Tuning a minibinder against a bacterial DUF98 protein

The target is a bacterial DUF98 domain-containing protein: MPPDYPVSLSLEKLYGLFGEMSRPDYVPVPAEAVPPPYNHLLVHHQHMTVTMEAFYGGPVALRVLARKRFDSWYARKILLLREQRVVQFGMMRIHLDLCSVEVRSAILREDTPLGHILIQHRVLRYIEPVAYLRLFPDAAMCAWFGLAKPQETYGRLAIIHCDHQPAVELLEIAAPVILPAR

The starting design is a 63-residue helical minibinder: NKMTEEEIKEKYRKAVEKSLDEETLLGAVKLSNQYKRENPGKTEEEVKELRFKMLEIFFDAQR

This is the structural model for those sequences.
Amino acid sequence: MPPDYPVSLSLEKLYGLFGEMSRPDYVPVPAEAVPPPYNHLLVHHQHMTVTMEAFYGGPVALRVLARKRFDSWYARKILLLREQRVVQFGMMRIHLDLCSVEVRSAILREDTPLGHILIQHRVLRYIEPVAYLRLFPDAAMCAWFGLAKPQETYGRLAIIHCDHQPAVELLEIAAPVILPAR
Amino acid sequence: NKMTEEEIKEKYRKAVEKSLDEETLLGAVKLSNQYKRENPGKTEEEVKELRFKMLEIFFDAQR
């Protein structure tokens, strides 16, 4: 069956896959309105995994919060962590039929960030940013990011094209960047 | 053999001129770690600021 991608990609579409009752408030913003340091984290065509590793200075780990499979699709909510600190929330839908058997198997082990898998398997890919979002975390997001109260952050919606096909729909939300007092 | 901050940035700029791949992006981490090892008196914040300057070089080149 041919994929029906992309009809539209939105935060609401991805949240809807998990039946989520609450969502962060957000406003779409143009790329040039994304402030430092979030512009370096989001406004580019690189994998967020590698970008977070470069920004925070070392490897990040994957934690899968929830997963669903239906037909040839696999959806998940995830956190990326640097040394026990959550640096990103992610939500994605992956069209497994557009992945090789090896890539599909690696994804489903749920132990390696998606960006690492695609790099390790030398997948022909490019990342298409679709939208940039200014977000106001909801209660769940505050808990994940360790925030006592909502604090503005930024995210993006993106598509990863694998072998020229739209294989992955992504929502990627950066944890608020904490500036040291010193 | 000890590199200054400016020499590290110039080395990184040359790497970016050759390639804008994930290895080069993560090269900013490798070079800042080398800088810290060679300059143990530098604070974590100073090392982080050097890394961010290299990241700026990378993303500016990608524009």
């Amino acid at each position: 069956m041919p994929p029906d991608y992309p009809v539209s990609l939105s935060l609401e579409k991805l949240y809807g896959l998990f039946g989520e009752m609450s969502r962060p408030d957000y406003v779409p913003v143009p790329a040039e309105a994304v402030p430092p340091p979030y512009n370096h984290l989001l406004v580019h065509h690189q994998h967020m995994t590698v970008t977070m590793e470069a920004f925070y200075g070392g490897p990040v780990a994957l934690r899968v919060l929830a997963r669903k499979r239906f037909d040839s699709w696999y959806a998940r909510k995830i956190l990326l962590l640097r040394e026990q600190r959550v640096v990103q929330f992610g939500m994605m839908r992956i069209h497994l039929d557009l992945c090789s058997v090896e890539v599909r198997s690696a994804i489903l082990r749920e132990d390696t960030p998606l960006g690492h898998i695609l790099i390790q398997h030398r997948v022909l890919r490019y990342i298409e940013p679709v939208a940039y979002l200014r977000l106001f975390p909801d209660a769940a997001m505050c808990a994940w990011f360790g925030l006592a109260k909502p604090q503005e952050t930024y995210g993006r919606l993106a598509i990863i094209h694998c072998d020229h096909q739209p294989a992955v729909e992504l929502l990627e939300i950066a944890a608020p960047v904490i500036l040291p007092a010193r | 053999n000890k590199m200054t901050e400016e020499e590290i940035k110039e080395k990184y700029r040359k790497a970016v001129e050759k390639s804008l791949d994930e290895e080069t992006l993560l090269g900013a981490v490798k070079l800042s770690n080398q800088y810290k090892r060679e300059n143990p008196g530098k604070t974590e914040e100073e090392v982080k600021e050097l890394r961010f300057k290299m990241l700026e070089i990378f993303f500016d080149a990608q524009r």

The site centres on a helical stretch of the target that carries V50, T51, E53, A54, F55 and Y56, followed by G57. Around it lie H40, a polar loop from H44 to H47, I119 and R125, and the tail from L179 to R182. The binder meets this surface with its second and third helices. All structures and binding effects described here are computed predictions, and none has been measured.

Each variant is made from the best design so far, the incumbent, and compared with it. Substitutions are always in the binder.

The first variant is L25R, in helix 2, where the leucine rests against target Q46, V50 and A54. Predicted affinity decreases sharply, and no reliable binding pose emerges. A long, charged arginine is probably a poor match for this largely nonpolar patch.

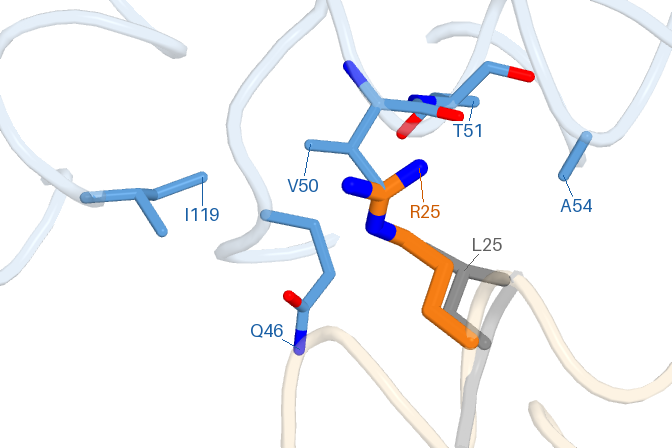
L25R laid onto the earlier design's pose near target Q46, V50 and A54, with the old side chain in gray, the new one in orange and target residues in blue. Each close-up shows one of several predicted models, with close polar atoms joined by dashes; only those that persist from model to model count as bonds in the text.

E22I replaces a helix 2 glutamate that lies against target V50 and I119 and forms a salt bridge with R125. The variant is far inferior by the score and cannot be placed with confidence. Isoleucine offers nonpolar surface but cannot pair with arginine, which suggests that the charge matters.

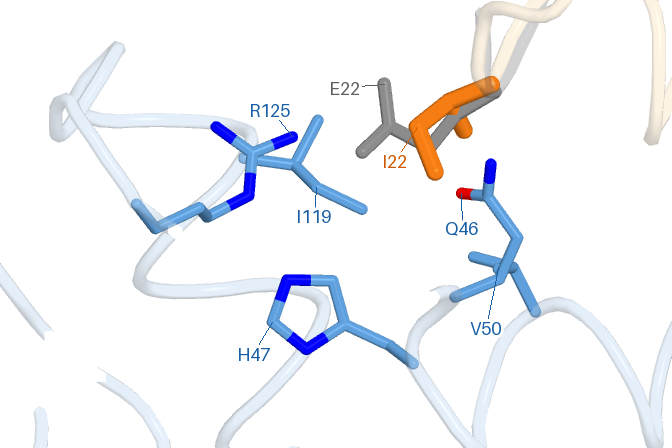
E22I beside target V50, I119 and R125.

One turn along the helix, L26M changes a leucine that touches target V50, E53 and A54. It underperforms in silico. Methionine reaches the same residues, so the contacts do not explain the loss, although its more flexible chain may cost more to hold in place.

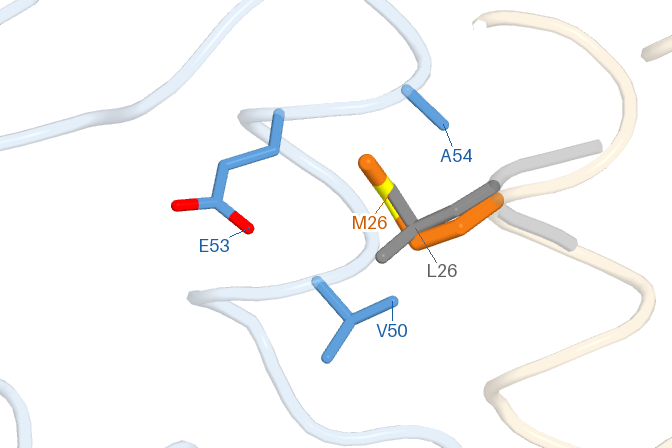
L26M with target V50, E53 and A54.

In helix 3, F59S removes an aromatic ring that sits against target H44. Predicted affinity decreases. The serine touches target H40 and hydrogen bonds to it, while binder L25 picks up target T51 and binder F52 picks up target P37 and H40. However, binder L26, R51 and L55 each lose a contact with target A54, so the binder seems to trade central packing for less useful contacts.

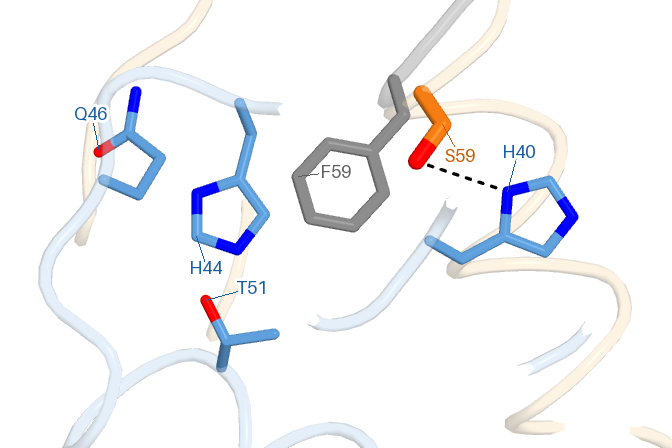
F59S near target H40, H44 and Q46.

F59A takes the same ring away from target H44 and leaves only a methyl group. This variant underperforms badly in silico, with no dependable pose. Both small residues give up the ring's packing, and alanine also lacks the hydroxyl that may have partly compensated in serine.

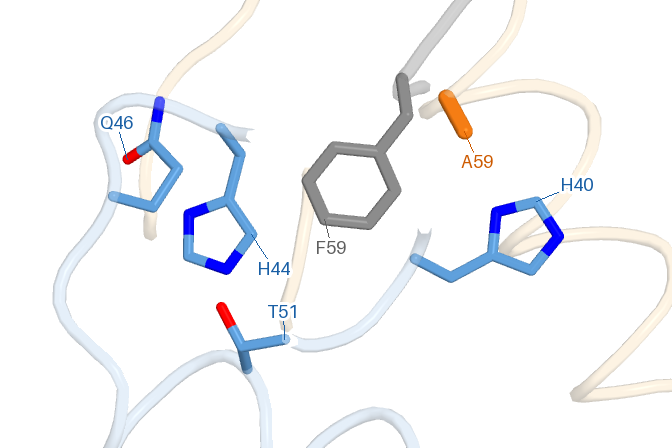
F59A near target H40, H44 and Q46.

E45V+K48R alters two residues early in helix 3, both of which only graze target P180. The pair is superior by the score and becomes the incumbent. V45 now rests on target R182, while R48 lies against target L179 and hydrogen bonds to the backbone of P180. Binder F52 also reaches L179. Engaging the target's tail probably explains the gain, though the credit cannot be assigned to either substitution alone.

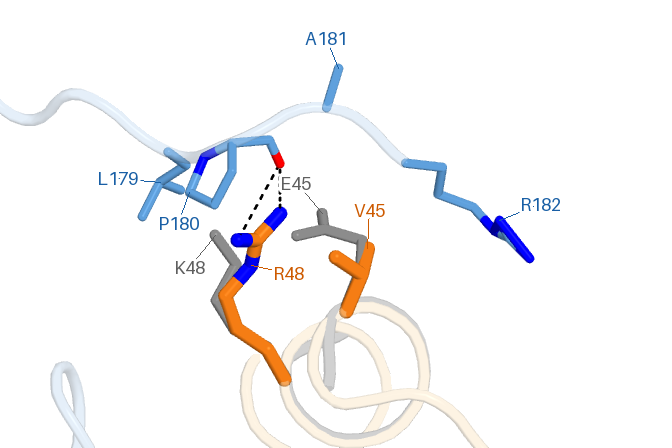
E45V+K48R alongside target L179, P180, A181 and R182.

L25V+L55F shrinks the helix 2 leucine that contacts target Q46, V50 and A54, and enlarges a helix 3 leucine that also meets A54. Predicted affinity decreases steeply, and the binding pose becomes uncertain. Valine may leave a gap or phenylalanine may crowd the surface; the pair does not tell us which.

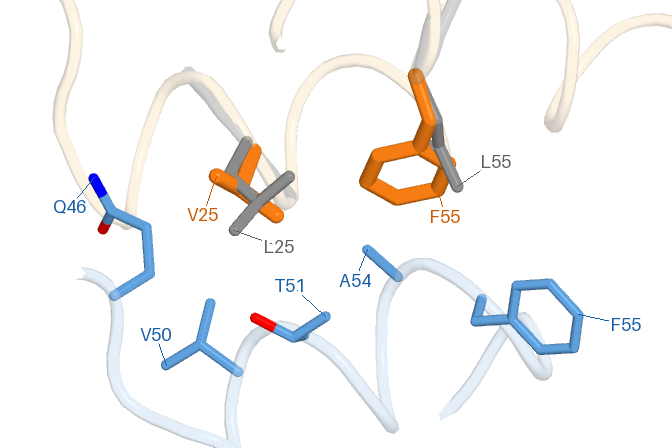
L25V+L55F laid onto the earlier design's pose, with target Q46, V50, A54 and F55.

Near the end of helix 3, Q62N shortens a glutamine that brushes target H44, H45 and Q46. It outperforms the incumbent in silico and is carried forward. Asparagine keeps the amide group and makes similarly faint contact with that loop, so the contacts offer no clear reason for the gain.

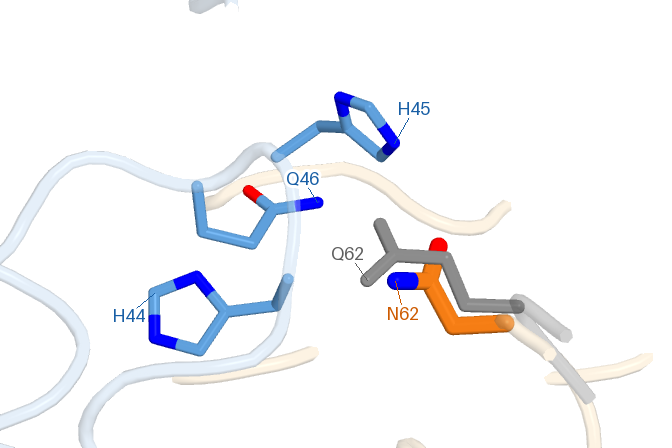
Q62N next to target H44, H45 and Q46.

E22Y puts an aromatic ring in place of the glutamate that pairs with target R125 and touches V50 and I119. By the score it is far inferior, and no convincing pose is found. Tyrosine can hydrogen bond, but like isoleucine it lacks the negative charge, and its bulk may be a further problem.

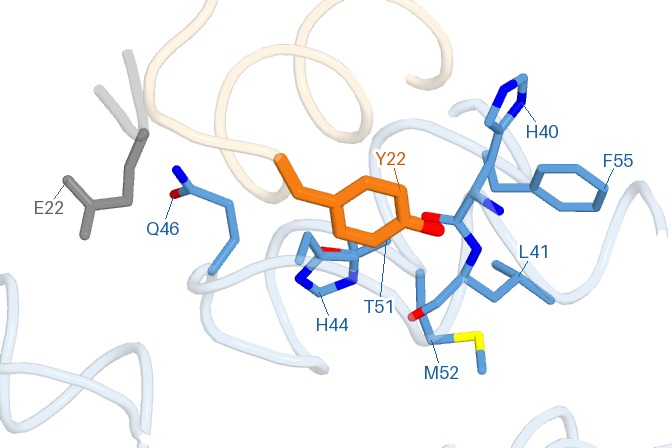
E22Y laid onto the earlier design's pose, with target residues including H40, H44, Q46 and F55.

E22I+L55I removes that same salt bridge to target R125 and changes the branching of the leucine on target A54. The result is a large decrease in predicted affinity, again without a trustworthy pose. E22I alone is enough to do this, so the variant says little about isoleucine at position 55.

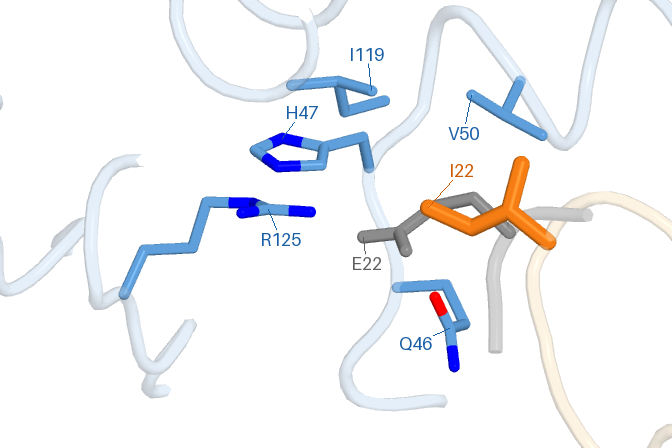
The E22I substitution of this pair, with target V50, I119 and R125.

K11A trims a helix 1 lysine that has no persistent contact with the target. It underperforms heavily in silico. The alanine makes no lasting contact either, but the interface shifts: binder V45 leaves target R182, R48 loses its hydrogen bond to target P180, and L55 leaves target A54. Binder F52 and E56 settle against target H40, with F52 also touching P37. The effect appears indirect, perhaps through how the binder's helices sit together.

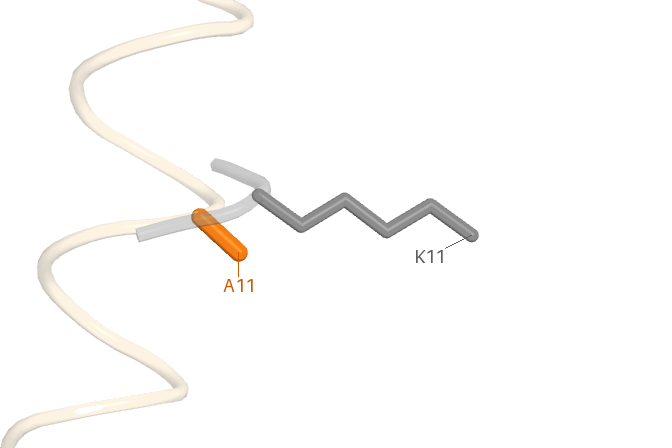
K11A, with no target residue close enough to be drawn.

L20P falls in the loop before helix 2, where the leucine lightly touches target Q46. The variant is markedly inferior by the score. Proline has no stable target contact, and binder E22, L26 and V45 lose their contacts with target V50, E53 and R182, respectively. New contacts with target F55, P180 and P37 do not make up for this. Proline restricts the backbone and has no amide hydrogen, so it may distort the entry into helix 2.

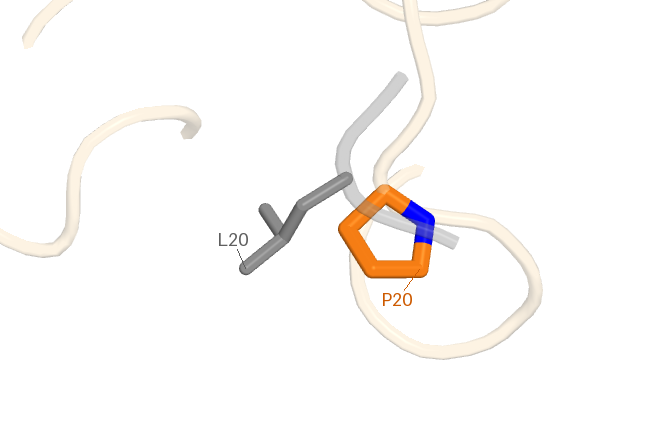
L20P, with no target residue near enough to appear.

R51T replaces a helix 3 arginine that hydrogen bonds to the backbone of target A54 and F55 and lies against G57. Predicted affinity decreases greatly, leaving the pose unresolved. Backbone carbonyls at the end of a helix are good partners for arginine, and threonine is probably too short to reach them.

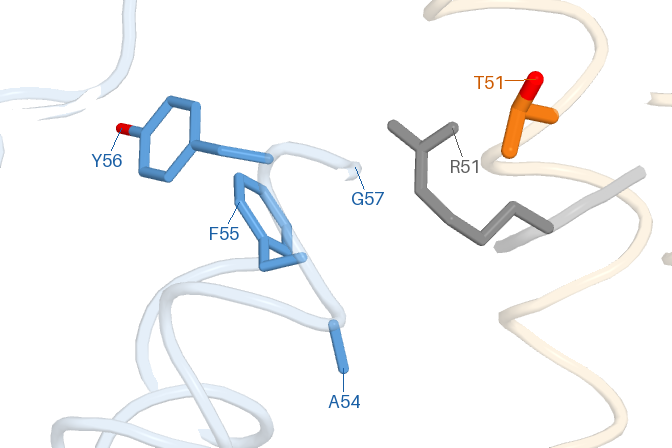
R51T laid onto the earlier design's pose, with target A54, F55, Y56 and G57.

E22W+V45Q changes both the glutamate paired with target R125 and the valine that, in the incumbent, rests on target A181 and R182. In silico it underperforms by a wide margin and has no reliable pose. That fits the other uncharged replacements at position 22, although the glutamine may contribute too.

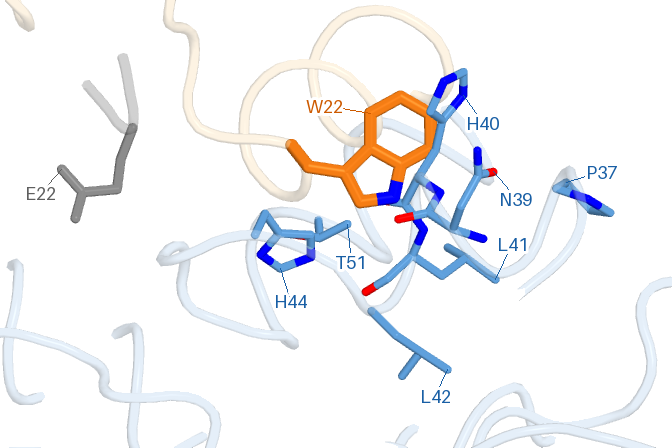
The E22W substitution laid onto the earlier design's pose, with target residues including P37, H40 and H44.

V45E+E56M returns the valine on target A181 and R182 to glutamate, and replaces a helix 3 glutamate that skims target H40. This pair is far inferior by the score, and its placement on the target is uncertain. Weaker packing against the tail is a plausible cause, but the methionine's effect cannot be separated out.

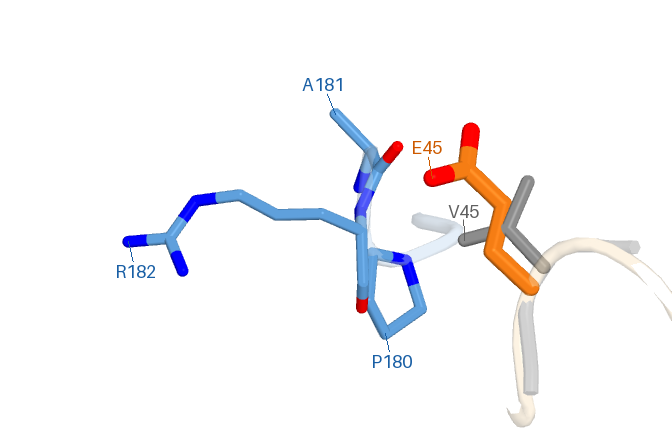
The V45E substitution laid onto the earlier design's pose, with target P180, A181 and R182.

F52H exchanges the helix 3 ring that touches target F55 and L179 for a smaller, polar one. Predicted affinity increases, making this the new incumbent. Histidine gives up L179 but stays against target F55 and adds a hydrogen bond to its backbone, while binder E56 comes to rest on target H40. A ring that can both pack and hydrogen bond seems to suit this spot.

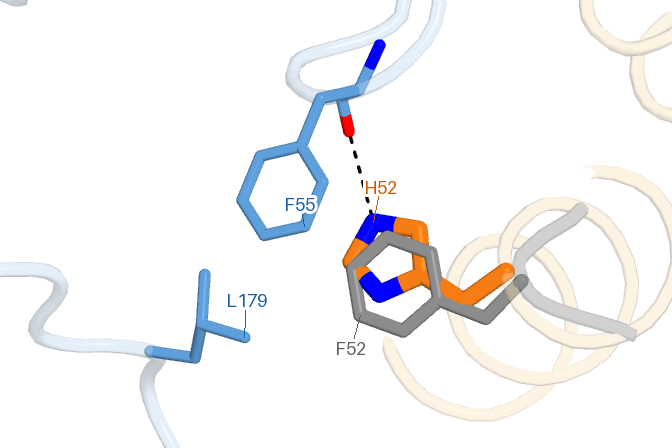
F52H with target F55 and L179.

V45E+H52F restores two starting residues, replacing the valine on target A181 and R182 and the histidine bonded to target F55. It strongly underperforms in silico. Phenylalanine touches F55 and L179 again without the hydrogen bond, and E45 makes no lasting target contact. A backbone hydrogen bond that the incumbent makes from binder L20 to target Q46 also disappears. Both reversions probably contribute, since each removes an interaction.

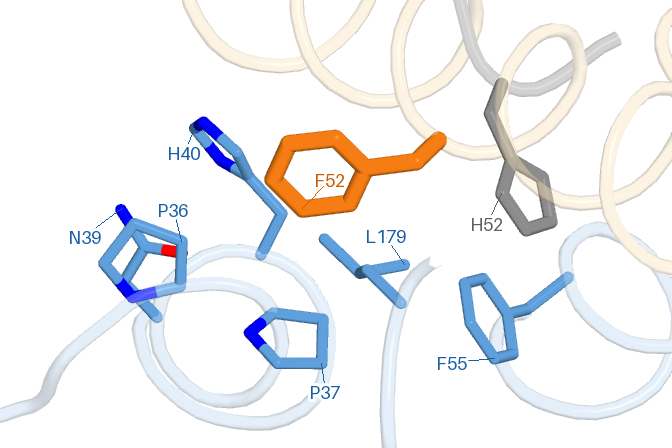
The H52F substitution of this pair, with target residues including P37, H40, F55 and L179.

L26V shortens the helix 2 leucine that spans target V50, E53 and A54. Predicted affinity decreases substantially. Valine only just reaches V50, and the hydrogen bond from binder L20 to target Q46 is lost here too. Taken with the milder loss for methionine, this suggests that the position needs leucine's reach and also prefers its shape.

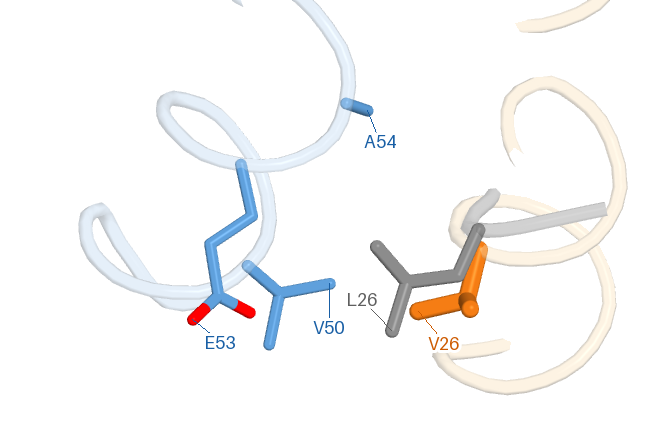
L26V with target V50, E53 and A54.

The best design overall carries E45V+K48R+F52H+Q62N. It is far superior to the start by the score, and its interface is predicted with confidence.

Its sequence is: NKMTEEEIKEKYRKAVEKSLDEETLLGAVKLSNQYKRENPGKTEVEVRELRHKMLEIFFDANR

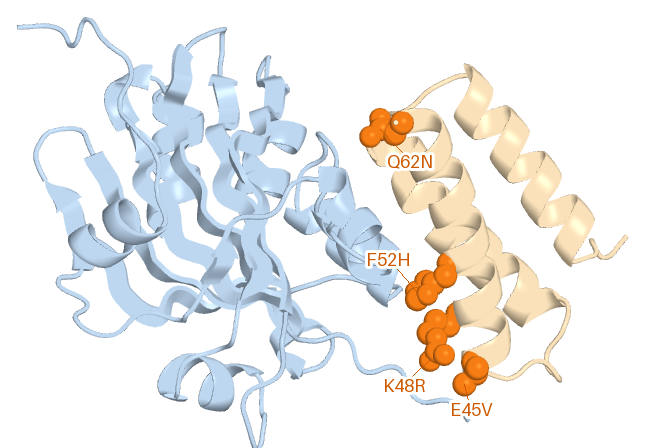
The final complex, with the target in pale blue, the binder in pale orange and the side chains that differ from the start as orange spheres.

The predictions favor a binder that covers target V50 and A54 with medium-sized nonpolar side chains. Leucines at binder positions 25, 26 and 55 do this, supported by V29, which was never varied. At the edge, the predictions prefer the ring of binder F59 against target H40 and H44 to a small residue. Its neighbour F58, also untested, covers target Q46.

Around that core, they favor polar groups with specific partners: a glutamate at binder position 22 for target R125, and an arginine at 51 and a histidine at 52 for the target backbone around F55. Valine at 45 and arginine at 48 are favored together and engage the target's tail. Asparagine is preferred to glutamine at 62, for no evident reason.

The changes to avoid, on these predictions, are hydrophobic or aromatic residues at binder position 22, arginine at 25, shorter side chains at 26, 51 or 59, methionine at 26, and proline at 20. They also favor keeping binder K11, even though it makes no regular contact with the target.